Researcher: This site mixes charged and hydrophobic side chains with exposed backbone, so a binder must cover greasy patches without stranding polar groups. The target is an N-acetyltransferase domain-containing protein from Actinomycetes.

Target sequence: MPQPVLRTARLIMQPLDESHVDLELALDTDPEVMQYVGGPAVDGAAVRRSHERRIALARQVDGLGFWMAFTHPEPSETTGEPVGLLMLPPAHGPDQPDDPRVADLGYRLARSAWGHGYAREAVTALLAHALETVGQTRVIAQTRSDNDRSRRLLEDVGLRYVRTFRSLDDPTDGPPDVEYEITADHRRHG

Starting minibinder: MRRYTRRERLYLRLYRRARVVAEGYADFERLADALAELFSPENFRLFRASDFWRKLYRAFINYGP

In silico complex, binder last:
Amino acid sequence: MPQPVLRTARLIMQPLDESHVDLELALDTDPEVMQYVGGPAVDGAAVRRSHERRIALARQVDGLGFWMAFTHPEPSETTGEPVGLLMLPPAHGPDQPDDPRVADLGYRLARSAWGHGYAREAVTALLAHALETVGQTRVIAQTRSDNDRSRRLLEDVGLRYVRTFRSLDDPTDGPPDVEYEITADHRRHG
Amino acid sequence: MRRYTRRERLYLRLYRRARVVAEGYADFERLADALAELFSPENFRLFRASDFWRKLYRAFINYGP
Repeated sequence: MPQPVLRTARLIMQPLDESHVDLELALDTDPEVMQYVGGPAVDGAAVRRSHERRIALARQVDGLGFWMAFTHPEPSETTGEPVGLLMLPPAHGPDQPDDPRVADLGYRLARSAWGHGYAREAVTALLAHALETVGQTRVIAQTRSDNDRSRRLLEDVGLRYVRTFRSLDDPTDGPPDVEYEITADHRRHG
Repeated sequence: MRRYTRRERLYLRLYRRARVVAEGYADFERLADALAELFSPENFRLFRASDFWRKLYRAFINYGP
């Protein structure tokens, strides 16, 4: 099934397409947006490569992929204000088997969109889509342990802490990463 | 100064090589197939089961909060 448009009270989340590349550029080159995810992209060519890879991934998976979120337009406007990039690719890694029924949640909001609860609203819609519509059994998310805002959001939407870990090439004196998860069964009972 | 074990140095070498190969791909499944051909079967198995597999994937799509 293709990715649907996802609508919330305040957001329209469009499946990522080639018209969004300048918005991806703005997000992926912003040092404040990228501070917990390895820093900003080095140039526009890097962002265009990531864009192509995101589009290719979405064509190969059923209902998963990437969305660009916008506010609802004013009556005199055709488009709302950009909010951010929402990410729901299949999970990969040594501690998650290569199972197509596990999705990996991520998001990046434009700085102008911070502080309005948009990330929580968008992530709530993504979780419902992943677990109820697409039929994933689990959604995971990973973030740096000092990213307090993301950790609070993940907990608020029902994900639970799983583990703390480090990549081999990470500094031993820097913050480790944390992983959170929610399962379809847990969500139905909680 | 960080000292790495022999296995850790192997993983770092494989990761660096994978990042270079990845520059020529738009499709992660095709990249994975290429790495399976390029690395020995044992080295690919070890790399695929390591934290570097997820790290490569996330770098490939520039993913994460």

Modeller: Every structure and outcome here is computed, and no affinity is measured.

Researcher: What do F28Y, R54K, Y63R and P65R do to the starting binder?

Modeller: Binder R54 hydrogen-bonds to target H92 and Q96, and Y63 lies against target M87, P89 and D104 through G106; F28 and P65 contribute little. The mutant is computed to be strongly unfavorable, with no reliable placement. Putting charge beside methionine and proline may be costly.

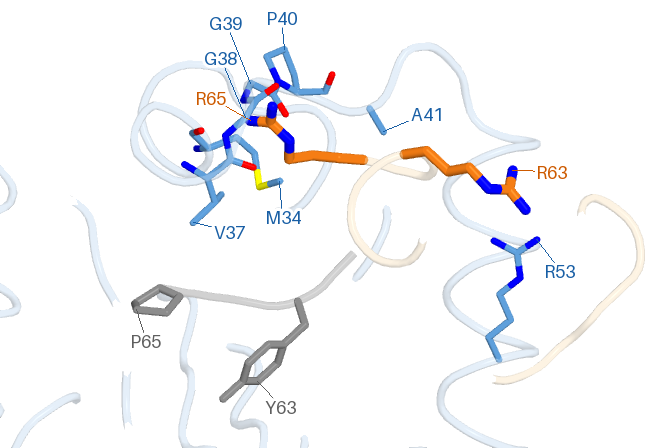
Y63R and P65R overlaid on the earlier pose near target V37 and R53, with old side chains gray, new ones orange and target residues blue. Throughout, dashed lines are the polar contacts of just the one model drawn; the discussion ignores those that don't recur across predictions.

Researcher: And A49W with F60W?

Modeller: A49 grazes target P94, while F60 holds target R53 through packing and a backbone hydrogen bond. The pair is computed to be very unfavorable. No trustworthy pose emerges, perhaps because two indoles need too much room.

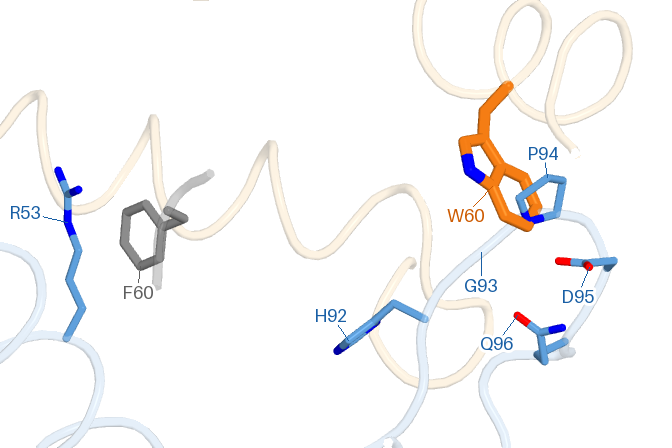
F60W overlaid on the earlier pose near target R53 and H92.

Researcher: What about R2M, L12K, D27P and N62D?

Modeller: R2 brushes target L168, and L12 rests against it. D27 hydrogen-bonds to target Q60, and N62 to target D28, R54 and R108. Computed to be highly unfavorable, this mutant has no dependable pose. Aspartate at 62 could repel target D28.

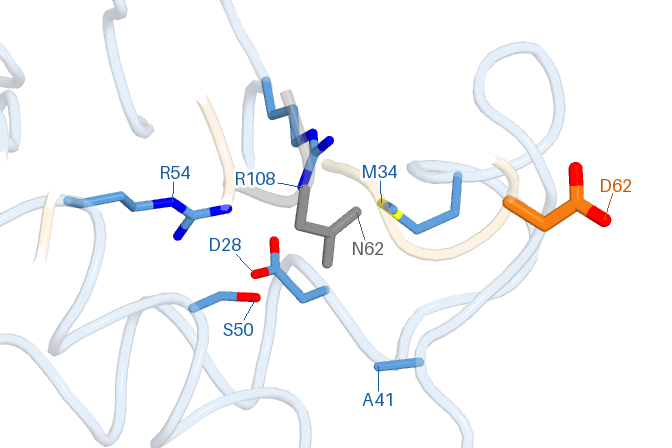
N62D overlaid on the earlier pose near target D28, R54 and R108.

Researcher: How do A26T and F52L fare?

Modeller: A26 hardly reaches target E52 and R53, and F52 leans on target L168. Together they are computed to be favorable, giving a new lead. Threonine packs against both helix residues, plausibly filling a gap, while leucine preserves the L168 contact. Neither substitution is isolated.

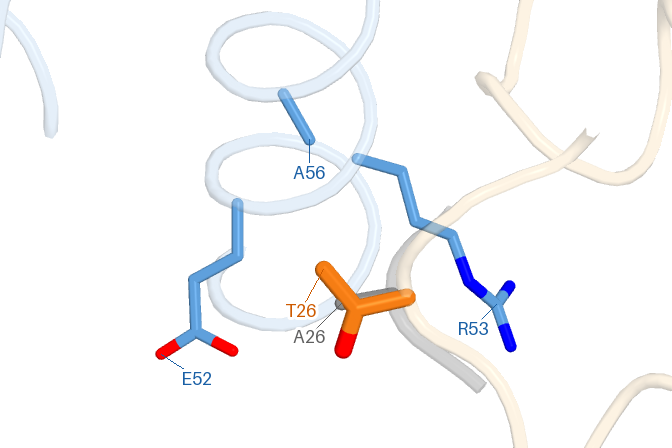
A26T beside target E52, R53 and A56.

Researcher: Suppose the current lead takes R2Y, Y4W, E29G and R54S.

Modeller: R2 touches target T172, Y4 hydrogen-bonds to target L168's backbone, and E29 skims target Q60. Binder R54 now pairs with target E179, near the like-charged R163. The set is computed to be unfavorable. All four replacements make little or no contact, which probably loosens the interface.

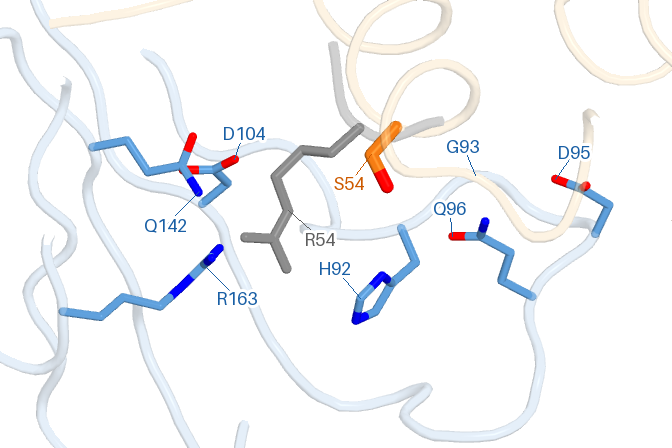
R54S near target H92, Q96 and R163.

Researcher: What about E29N, R54S, A59Q and N62G?

Modeller: Binder E29 and R54 sit as before, A59 has no steady partner, and N62 bonds to target D28, R54 and R108. This combination is computed to be favorable and becomes the current lead. S54 hydrogen-bonds to target H92, and G62 retains the backbone bonds to both arginines. Less charge repulsion or a more flexible tail might help, but credit is shared.

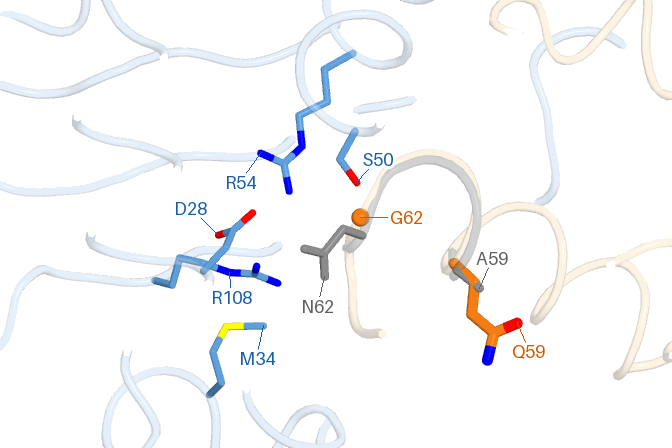
N62G and A59Q near target D28, R54 and R108.

Researcher: And Y15F, S54P and I61V?

Modeller: Y15 grazes target D169, S54 bonds to target H92, and I61 nestles against target F66 and P89. These substitutions are computed to be unfavorable. The shorter valine loses F66, and proline loses the H92 bond and may strain its helix.

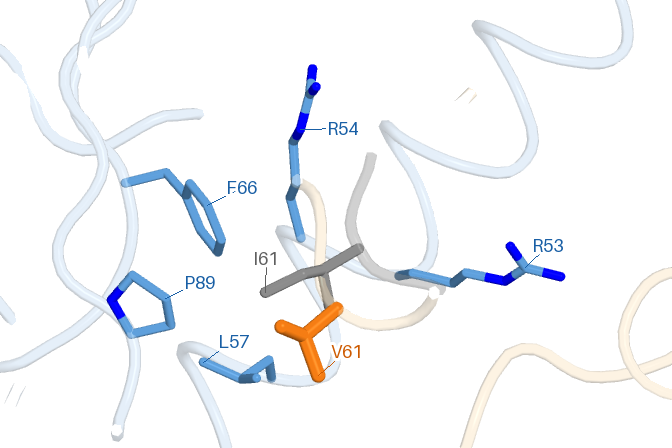
I61V among target L57, F66 and P89.

Researcher: How about R48T, L52Y and F60I?

Modeller: R48 bonds to target D95's backbone, L52 contacts target L168, and F60 holds target R53. The result is computed to be markedly unfavorable. Threonine loses its partner, but the other two keep theirs, so the contacts hardly explain so large a drop.

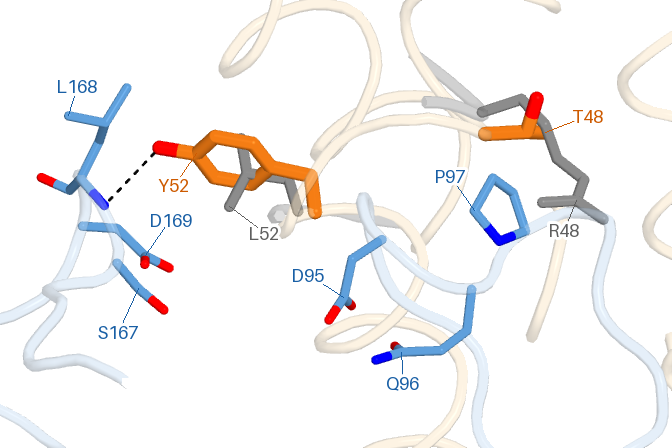
L52Y and R48T near target D95 and L168.

Researcher: What of E23P with W53Y?

Modeller: E23 lightly touches target R49 and R53, and W53 hydrogen-bonds to target H92's backbone. This mutant is computed to be strongly unfavorable, and its placement is uncertain. Proline may distort the first helix, or tyrosine may miss the indole's bond.

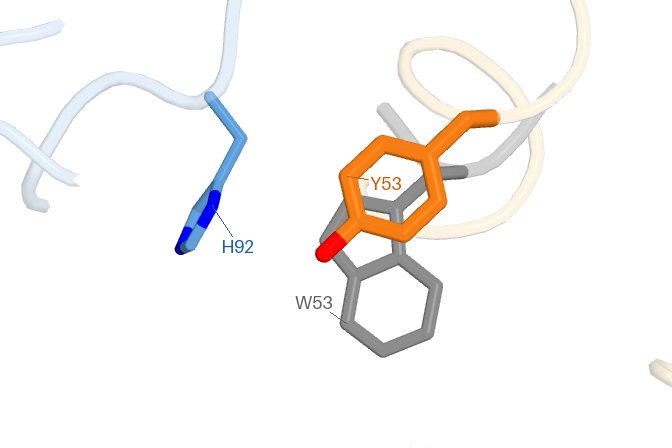
W53Y beside target H92.

Researcher: And Y57F with Y63M?

Modeller: Y57 lies along target L57 and the P90 loop, bonding to P90's backbone; Y63 covers target M87 and P89 and bonds to D104's backbone. The pair is computed to be very unfavorable, yielding no credible pose. Both hydroxyls disappear, and either loss could matter.

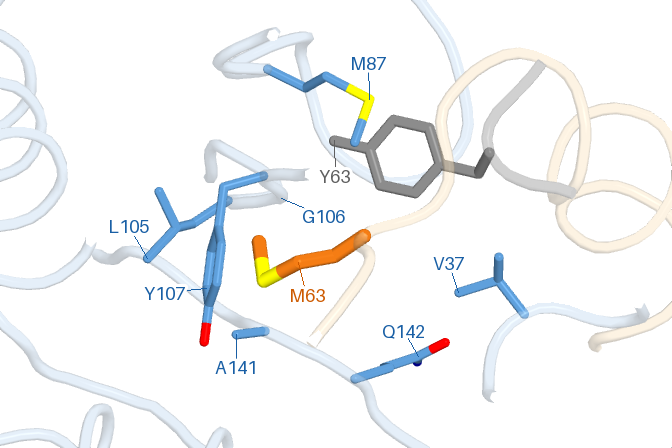
Y63M overlaid on the earlier pose near target M87 and G106.

Researcher: What happens with L12Y, Y57W, R58L and G62D?

Modeller: L12 touches target L168 and D169, and Y57 the P90 loop. R58 pairs with target D104, and G62's backbone with target R54 and R108. The change is computed to be heavily unfavorable. Tryptophan keeps the P90 bond, but leucine forfeits the D104 salt bridge. D62 pairs with both arginines while approaching target D28, so repulsion may offset that gain.

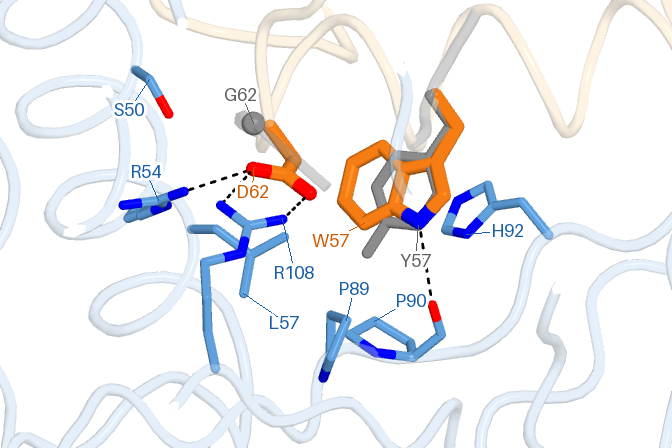
Y57W and G62D near target P90, R54 and R108.

Researcher: How do D27S, S54E, K55R and P65L compare?

Modeller: D27 bonds to target Q60 and S54 to target H92; K55 pairs with target D169 and D170, and P65 rests on target G38 and G39. Overall they are computed to be unfavorable. S27 and R55 keep those partners, and L65 reaches target Y107 and T143, but E54 sits near target D104, a possible source of repulsion.

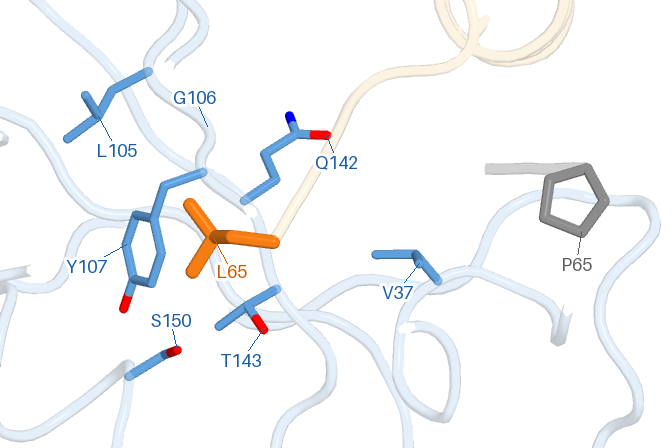
P65L near target Y107 and T143, with the old binder overlaid on the new pose.

Researcher: And N29E, G62S and Y63I?

Modeller: N29 only skims the target, G62 bonds to target R54 and R108, and Y63 covers target M87 and P89. The trio is computed to be strongly unfavorable. The pose shifts, I63 moves toward target T143 and L154, and backbone bonds to target R53 and R54 vanish. The tail seems to slip out of register.

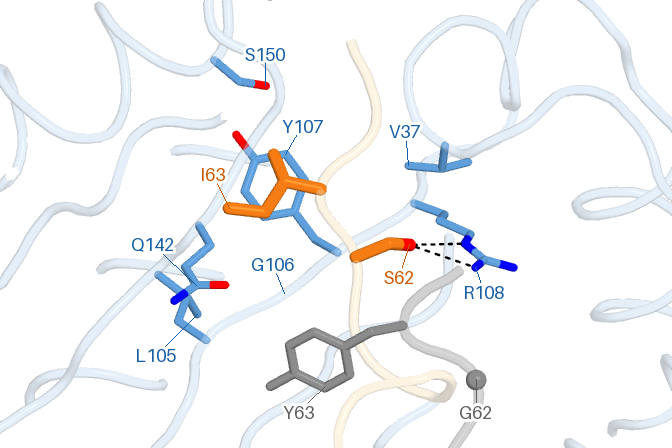
Y63I and G62S near target G106, Y107 and R108, with the old binder overlaid on the new pose.

Researcher: What about Y25F, F28W, R48K and Y63L?

Modeller: Y25's backbone bonds to target R53, F28 grazes target P94, R48 bonds to target D95, and Y63 sits as before. This mutant is computed to be roughly neutral, so the current lead stays. F25 keeps its bond, K48 pairs with target D98, and L63 still contacts target M87 and D104. Position 63 apparently can do without a ring.

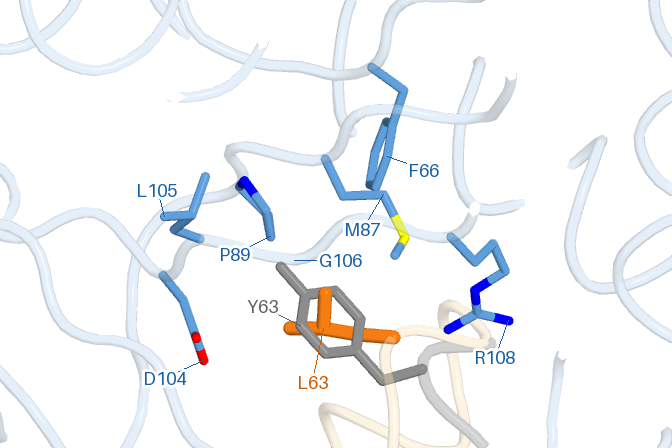
Y63L near target M87, P89 and D104.

Researcher: And Y15K, T26I and Y57R?

Modeller: Y15 brushes target D169, T26 meets target E52 and R53, and Y57 lines the target's P90 loop. They are computed to be severely unfavorable, with no convincing pose. Arginine may be a poor stand-in for a flat ring there.

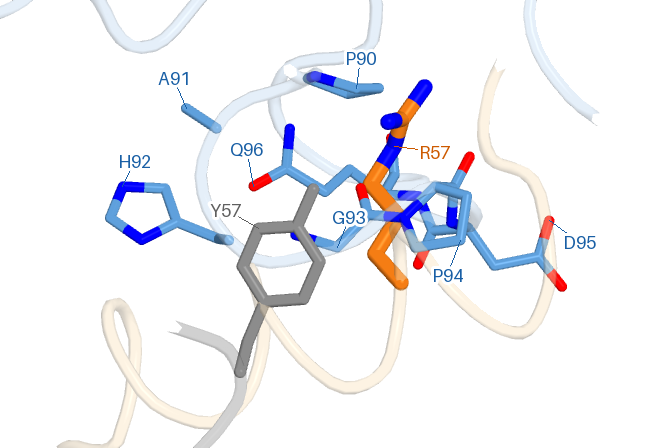
Y57R overlaid on the earlier pose near target P90 and H92.

Researcher: What do F28W, Y63L and P65I give?

Modeller: F28 barely reaches target G93 and P94, Y63 covers target M87 and P89, and P65 lies on target G38 and G39. The mutant is computed to be favorable and becomes the current lead. W28 packs against target H92, L63 keeps the hydrophobic patch, and I65 settles against target G106, Y107, T143 and L154. G64 gains a backbone bond with target Y107. The neutral mutant shared F28W and Y63L, which points toward P65I, though it carried two other substitutions.

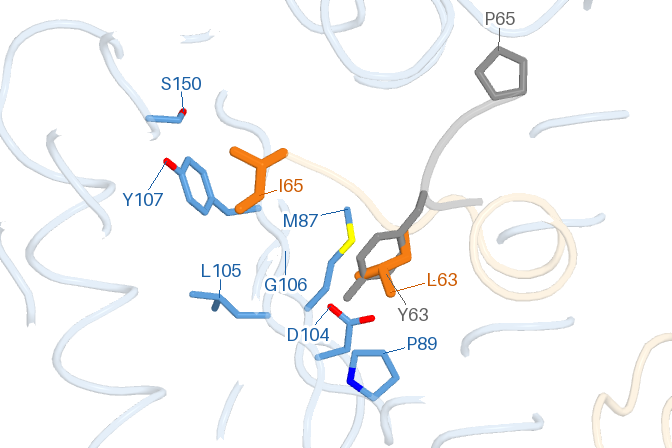
Y63L and P65I near target M87, P89 and Y107.

Researcher: How about L12T, S50F, K55M and I65V?

Modeller: L12 contacts target L168, S50 grazes target P94, K55 pairs with target D169 and D170, and I65 packs by target L154. This set is computed to be highly unfavorable and cannot be placed reliably. Removing lysine's charge while shrinking two hydrophobic side chains is a plausible cause.

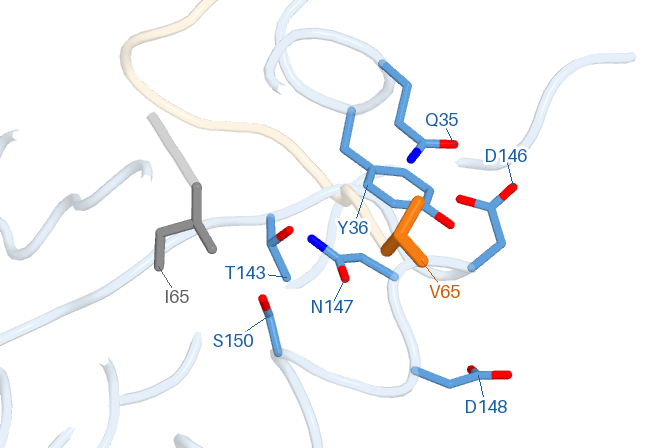
I65V overlaid on the earlier pose near target Y36 and T143.

Researcher: And S54R, G62N and I65P?

Modeller: S54 now only skims target H92, G62 bonds to target R54 and R108, and I65 bonds to target T143. These reversions are computed to be strongly unfavorable. Binder R54 pairs with target D95 but nears R163, N62 loses the arginine bonds, and P65 moves toward target Y36 and W114. Displacing the tail probably costs much.

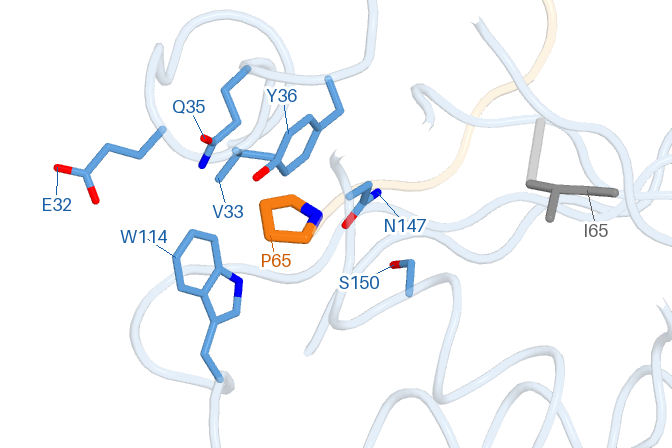
I65P near target Y36 and W114, with the old binder overlaid on the new pose.

Researcher: Which design is best overall?

Modeller: The one carrying A26T, F28W, E29N, F52L, R54S, A59Q, N62G, Y63L and P65I. Against the start it is computed to be strongly favorable, with a confidently predicted interface.

Final sequence: MRRYTRRERLYLRLYRRARVVAEGYTDWNRLADALAELFSPENFRLFRASDLWSKLYRQFIGLGI

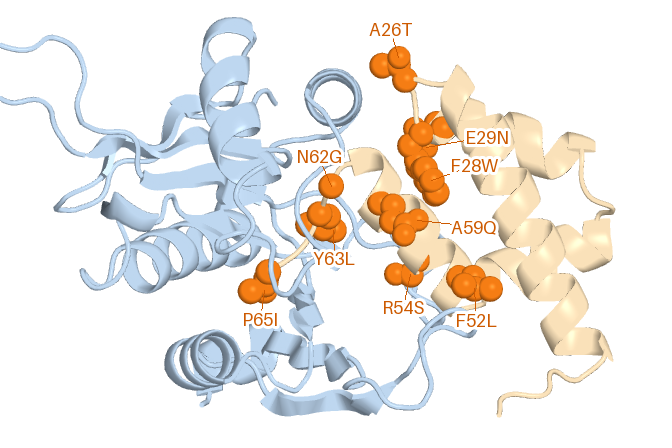
The final complex, with the target pale blue, the binder pale orange and substituted side chains as orange spheres.

Researcher: So what does this target want?

Modeller: Substitutions always came in groups, so individual preferences are inferred. The predictions favor a hydrophobic tail, with binder I61 on target F66 and P89, L63 on target M87, and I65 by target L154. Glycines at 62 and 64 supply backbone bonds. They also favor tyrosine at binder 57 and tryptophan at 28 against the target's P90 to H92 loop, threonine at 26 and phenylalanine at 60 against target R53, and leucines at 12 and 52 on target L168. Positive charge at binder 55 and 58 matches target D169, D170 and D104, while small, neutral serine suits 54. They argue against stripping those salt bridges, shortening the hydrophobic anchors, putting proline in helices, or placing acids beside target D28 and D104.